Biochemist: The target is phosphopantetheine adenylyltransferase from a Clostridiaceae bacterium: MDRLVYSGTFDPFTNGHLDIALRAAKLCSELIILVLNNADKKSLFSFPERLDMIREIVAEQDNIRVDSWPGLLVDYCEKNKVTAIVRGLRSESDFHYERIMAVNNQKMLPECETIFMTASPEYSYISSTMVRTVASFGGNIDHLVPARIASIVADKMKEC

The starting nanobody, numbered sequentially, is: QVQLQESGGGLVQTGGSLRLSCKASGRTSSIDDMAWSRQAPGKQREFVASIEWSDGFTYYSGSVKGRFTVSRDNAKETVYLQMNDLKPEDSAVYYCAAIEFLSSEDGKKLKIYWGRGTQVTVSS

Computed backbone of the complex, before any changes:
Amino acid sequence: MDRLVYSGTFDPFTNGHLDIALRAAKLCSELIILVLNNADKKSLFSFPERLDMIREIVAEQDNIRVDSWPGLLVDYCEKNKVTAIVRGLRSESDFHYERIMAVNNQKMLPECETIFMTASPEYSYISSTMVRTVASFGGNIDHLVPARIASIVADKMKEC
Amino acid sequence: QVQLQESGGGLVQTGGSLRLSCKASGRTSSIDDMAWSRQAPGKQREFVASIEWSDGFTYYSGSVKGRFTVSRDNAKETVYLQMNDLKPEDSAVYYCAAIEFLSSEDGKKLKIYWGRGTQVTVSS
């Protein structure tokens, strides 16, 4: 059974993330969307909030599971017998950072590969940070995030 | 802790161009994103454009897309708004804003720093 992990902070999950997740799910028996913490603790949504939102978005996908992990990604991958980590790439700077992380992860868990997927052209400008910023200024985010969570994200930014 | 200073506003004829600047000072390392908003008399403040501080990705409101361009110069800690093909409905006070995302553990999610604004007037 090929099990892939698509990891990130997903704060919030965006249409760019959904594009990668759906494409990755076609390449494996099971995809785990894994919500990680940011070490700097700059998070808008809690782990439960992020999990709930992502589960709502992917509810109709039979081979996608959503989980969270407070520790090292490679420890999760070893425990769950993950064959590869999927990372999305939007830009050249993403690749520089992600390559370093992939090399480090491979040294720690040699049997677990890292697969890079390039963002589709129509989603390459989208990031969680852009969503938070646009929403905080009252901008329209309907094209940036999946429809099911757009109002949740907009309402959260009003609380801020 | 972050101060923003806009410049470059003024009077321009329909079809003309202006370039606004916004210089950030103070604790600028905490800035995550920069944005431009505008407010016409009697109207609510509306989003114009944003730019990610680190990666330079941009986003535009529908009313300005294709005519306005936001850019940055991180060495000068400055964000620009190039406004082309200006129309009378673009007349407003333009505000620069910076956003700092905060830890959810503190109960606050973000902090917004506002500039004082610069007037743009487009005559017919």
């Amino acid at each position: 059974m090929d099990r892939l992990v698509y990891s990130g902070t997903f704060d919030p999950f965006t249409n760019g993330h959904l594009d990668i997740a759906l494409r990755a799910a076609k390449l494996c028996s099971e995809l785990i969307i894994l919500v990680l913490n940011n070490a700097d603790k700059k998070s808008l949504f809690s782990f439960p909030e992020r999990l709930d939102m992502i589960r709502e978005i992917v509810a109709e996908q039979d081979n996608i599971r959503v989980d969270s992990w407070p520790g090292l990604l490679v420890d999760y991958c070893e425990k769950n017998k993950v064959t590869a980590i999927v990372r999305g790439l939007r830009s050249e700077s993403d690749f520089h950072y992600e390559r370093i992380m992939a090399v480090n992860n491979q040294k720690m868990l040699p049997e677990c590969e890292t697969i890079f997927m390039t963002a589709s052209p129509e989603y390459s400008y989208i990031s969680s940070t852009m969503v938070r910023t646009v929403a905080s200024f009252g901008g329209n985010i309907d094209h940036l995030v999946p429809a099911r969570i757009a109002s949740i994200v907009a309402d959260k930014m009003k609380e801020c | 802790q972050v101060q923003l200073q806009e410049s470059g506003g003024g009077l321009v004829q329909t079809g003309g161009s202006l370039r606004l600047s916004c210089k950030a000072s103070g604790r600028t390392s905490s800035i995550d994103d920069m944005a431009w908003s505008r407010q016409a008399p009697g109207k609510q403040r509306e989003f114009v454009a944003s730019i990610e501080w680190s990666d330079g990705f941009t986003y535009y409101s529908g009313s300005v897309k294709g005519r306005f361009t936001v850019s940055r110069d991180n060495a000068k800690e400055t964000v620009y708004l190039q406004m082309n093909d200006l129309k009378p409905e673009d007349s407003a006070v333009y505000y620069c804003a910076a956003i700092e995302f905060l830890s959810s553990e503190d109960g606050k999610k973000l902090k917004i720093y506002w500039g004082r604004g610069t007037q743009v007037t487009v005559s017919s």

Structural biologist: All structures and binding outcomes here are computed predictions, not assay measurements.

Biochemist: The binder's I99, in CDR3, rests against the target's T133. Does I99R strengthen binding?

Structural biologist: No, predicted binding weakens, and no reliable pose emerges. A long, charged side chain may fit poorly here.

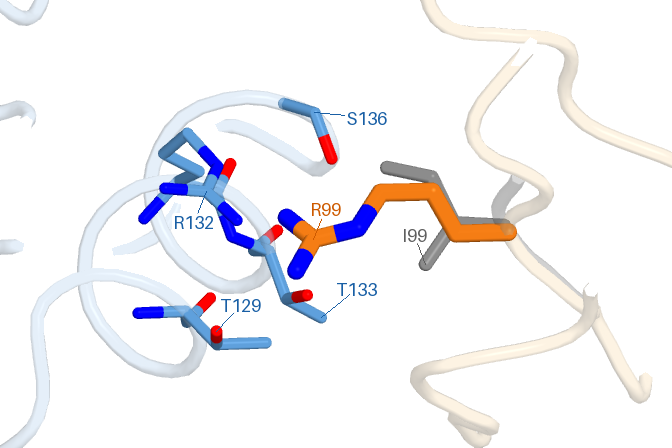
I99R overlaid on the earlier pose near target T133, with the old side chain gray, the new orange and target residues blue. Only one of the repeated predictions is pictured each time, with dashes for its possible hydrogen bonds; only those that persist from model to model count as bonds in the text.

Biochemist: F57 in CDR2 contacts target R90, S91 and Y125. Would F57H make the complex more or less stable?

Structural biologist: Less stable, as modelled. The binder's placement is uncertain, so I can only suggest that smaller, more polar histidine covers this patch less well.

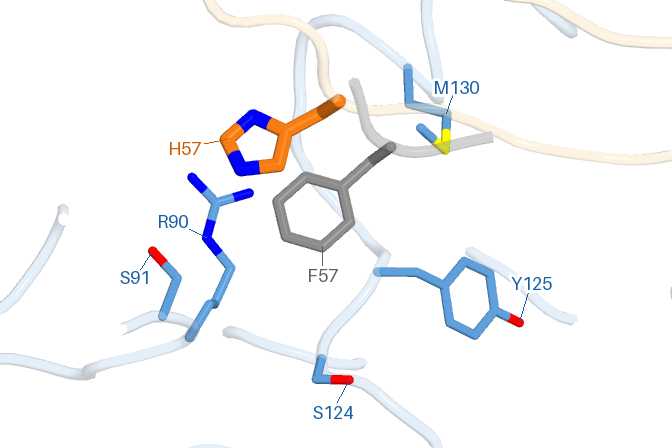
F57H beside target R90, S91 and Y125.

Biochemist: In CDR3, S104 hydrogen-bonds to the target's S43 backbone, while K108 has no lasting contact. Does S104G+K108L compromise binding?

Structural biologist: No, it's a large predicted improvement and becomes the baseline. G104 makes no consistent contact, but L108 pairs backbone to backbone with target S43 and packs against L44. Glycine's flexibility may help leucine settle there, though their contributions can't be separated.

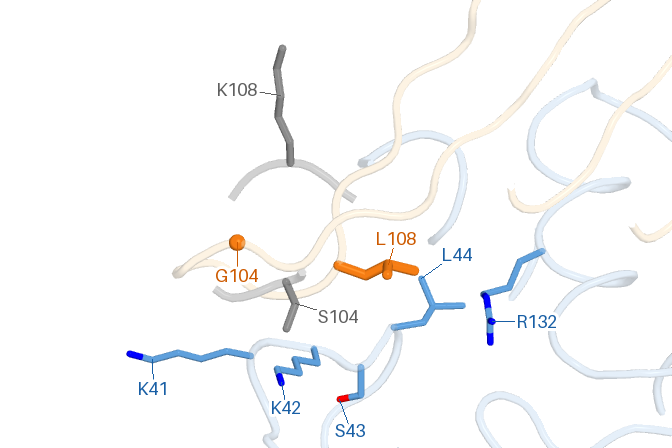
S104G+K108L near target S43 and L44, with the old binder overlaid on the new pose.

Biochemist: S103 in CDR3 only grazes target K42. Does S103V tighten the binder's hold?

Structural biologist: No, predicted binding gets much weaker, although valine packs against target K41 and K42. Those contacts don't explain the loss; perhaps the loop prefers a polar residue here.

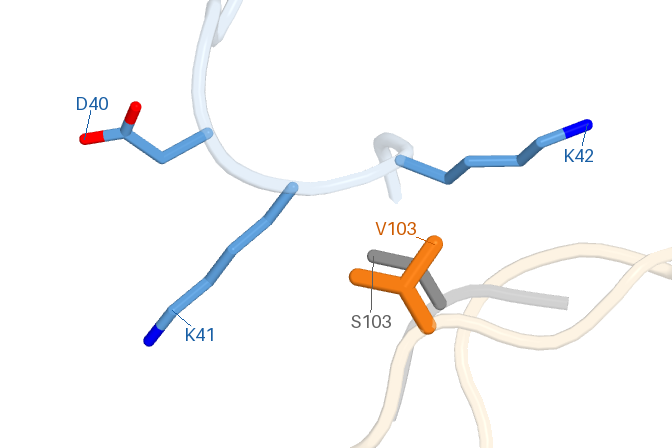
S103V beside target D40, K41 and K42.

Biochemist: D33 in CDR1 touches and hydrogen-bonds to target T133. With D33A, would the complex be more or less stable?

Structural biologist: More stable in the prediction, so it joins the baseline. Alanine still touches T133, and removing a charge that is costly to bury may outweigh the lost hydrogen bond. The binder's E52 also trades its salt bridge with target R90 for contacts with T129 and M130.

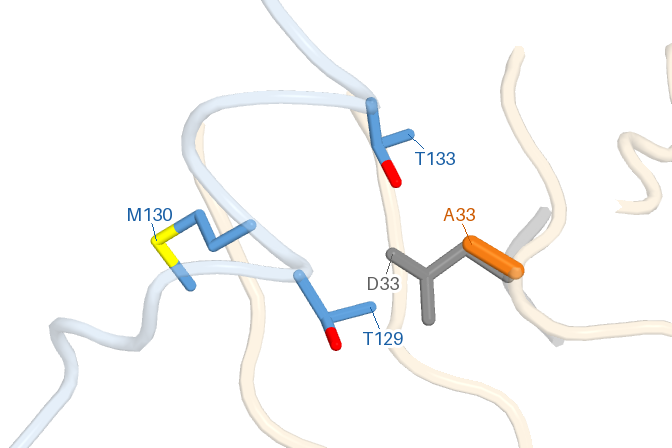
D33A beside target T129, M130 and T133.

Biochemist: The binder's S103 now touches target K41 and hydrogen-bonds to the D40 and K41 backbones. Does S103D compromise binding?

Structural biologist: No, it's predicted to match the baseline, which keeps serine. Aspartate still touches K41 and bonds to the target's K42 backbone, but repulsion from nearby D40 may cancel any benefit.

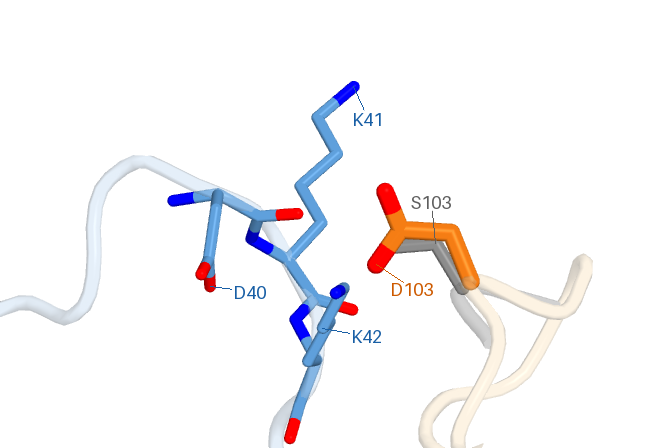
S103D beside target D40, K41 and K42.

Biochemist: L110 in CDR3 lies against target M157 and C160. Does pairing that aspartate with proline, S103D+L110P, strengthen binding?

Structural biologist: No, computed binding stays roughly level, and neither is kept. D103 engages target K42, while P110 retains both of leucine's partners, which may explain the tolerance.

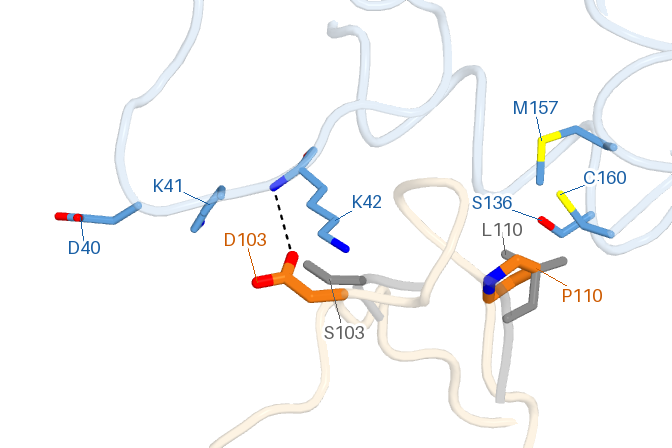
S103D+L110P with target K42, M157 and C160.

Biochemist: E52 in CDR2 hydrogen-bonds to target S127 and the M130 backbone, and touches T129 and M130. The binder's I99 now contacts target F137. Would E52I+I99L raise or lower stability?

Structural biologist: Predicted stability rises, and both enter the baseline. I52 gives up the hydrogen bonds and packs against target T129, M130 and T133, while L99 spans T133 and F137. This helical surface seems to favor nonpolar partners, though neither substitution can be credited alone.

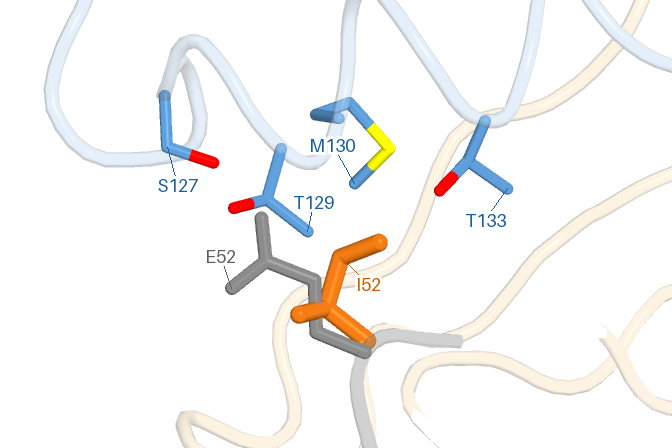
E52I among target S127, T129, M130 and T133.

Biochemist: With binder L99 on target T133 and F137, and binder S103 on target K41, does L99Y+S103D compromise binding?

Structural biologist: Yes, severely in the prediction, leaving no trustworthy pose. Since S103D is about neutral on the previous baseline, I suspect tyrosine is too bulky at 99.

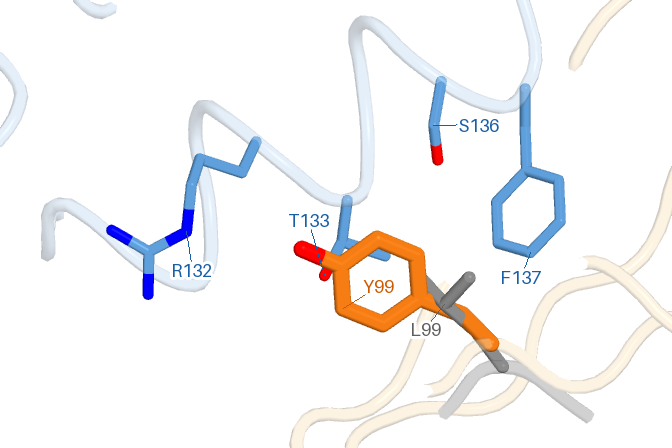
L99Y near target T133, S136 and F137.

Biochemist: Y59 in CDR2 nestles among target Y125, M130, V134 and L144. Does Y59I strengthen the hold?

Structural biologist: No, modelled binding is far weaker. Isoleucine reaches the same residues, so the contacts alone give no explanation. The broad aromatic ring may fill the space better.

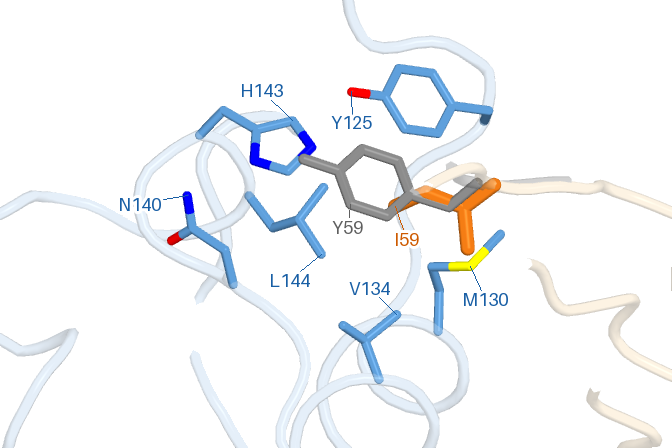
Y59I among target Y125, M130, V134 and L144.

Biochemist: In CDR3, F101 leans on target R132, and I112 on target F137. Would F101Q+I112Y leave the complex more or less stable?

Structural biologist: About equally stable, as computed, so the baseline stands. Q101 hydrogen-bonds to R132, while Y112 keeps F137 and bonds to the target's S136 backbone. The new bonds may merely repay the cost of displacing water.

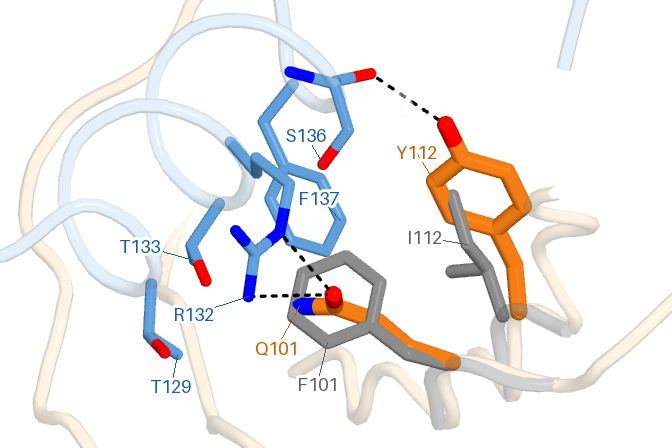
F101Q+I112Y beside target R132, S136 and F137.

Biochemist: The binder's I52 covers target T129, M130 and T133. Its L108 touches target K42, L44 and C160, besides bonding to S43. Does I52L+L108A compromise binding?

Structural biologist: Yes, predicted binding suffers. L52 keeps the same partners, whereas A108 holds S43 but loses the others. That points to the shortened side chain, although I52L could contribute.

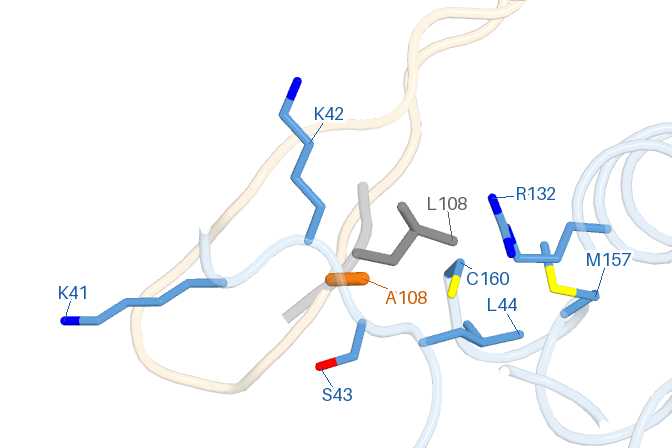
L108A near target K42, S43, L44 and C160.

Biochemist: The binder's F57 now rests on target R90, S124 and Y125. Does changing it along with that same leucine, F57R+L108I, strengthen binding?

Structural biologist: No, binding is expected to weaken. R57 bonds to the target's R90 and S124 backbones but brings positive charge near R90, whose salt bridge with binder D55 disappears. I108 packs against target K42, S43 and L44 without the backbone bond. Either change could be responsible.

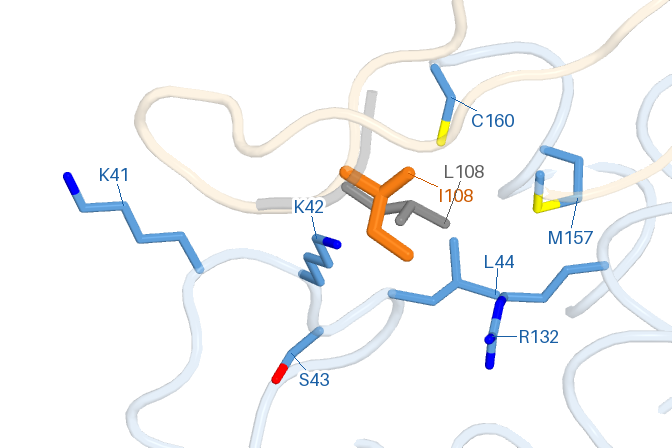
L108I near target K42, S43 and L44.

Biochemist: The binder's G104 just brushes target K41, and its L108 still sits along target K42 to L44. Would G104Q+L108Q make the complex more or less stable?

Structural biologist: Less stable, by prediction. Q104 only skims target K41 and S43, and Q108 has no persistent contact. Losing leucine's nonpolar packing is a plausible cause, as is losing glycine's flexibility.

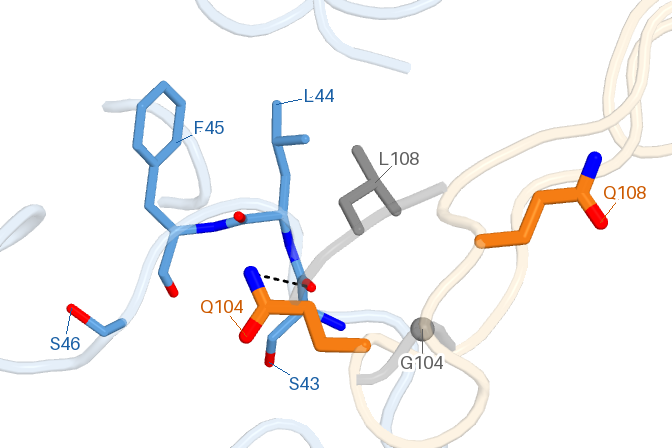
G104Q+L108Q near target S43 and L44, with the old binder overlaid on the new pose.

Biochemist: The binder's L110 touches target S136, M157 and C160. Does L110Y compromise binding?

Structural biologist: No, predicted binding roughly matches the baseline, which keeps leucine. Tyrosine meets the same residues, suggesting room for different shapes.

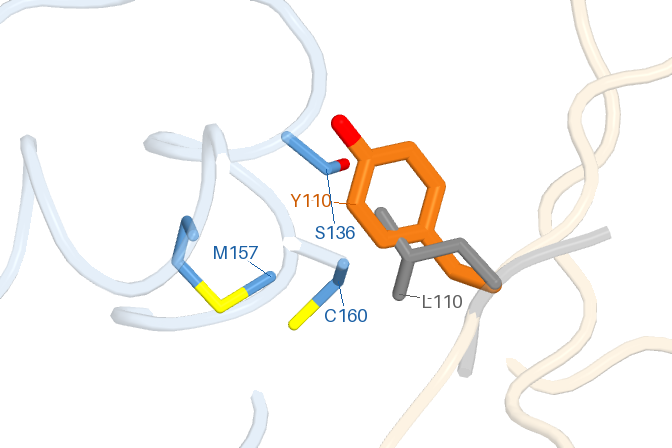
L110Y beside target S136, M157 and C160.

Biochemist: Which design is best overall?

Structural biologist: The one carrying D33A+E52I+I99L+S104G+K108L, with a confidently modelled interface and far better predicted binding than the start: QVQLQESGGGLVQTGGSLRLSCKASGRTSSIDAMAWSRQAPGKQREFVASIIWSDGFTYYSGSVKGRFTVSRDNAKETVYLQMNDLKPEDSAVYYCAALEFLSGEDGLKLKIYWGRGTQVTVSS

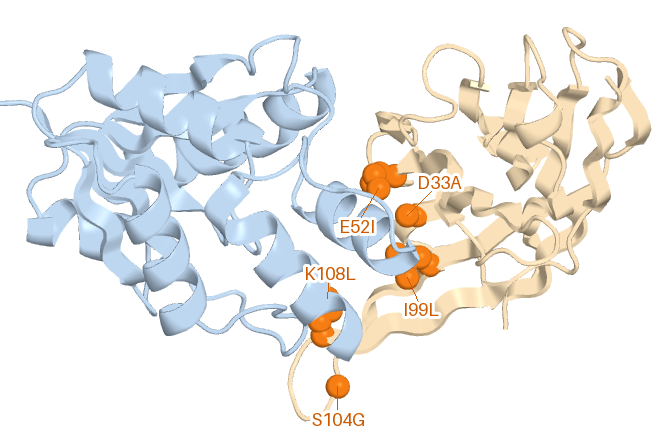
The final complex, with the target pale blue, the binder pale orange and substituted side chains as orange spheres.

Biochemist: What does this target want from a binder?

Structural biologist: The predictions favor nonpolar cover for the target's T129 to F137 helix: alanine at binder position 33 and aliphatic residues at 52 and 99, with F47, I112 and W114 around target F137. They favor aromatic rings at binder 57 and especially 59, and glycine at 104 together with leucine at 108, which pairs with the target's S43 backbone and packs against L44.

Binder position 110 accepts several shapes, 103 takes serine or aspartate, and 101 and 112 tolerate a joint change to more polar residues. The predictions argue against arginine or, probably, tyrosine at 99, and against valine at 103. Less certainly, since the evidence comes from paired substitutions, they disfavor replacing L108 or placing positive charge beside the target's R90.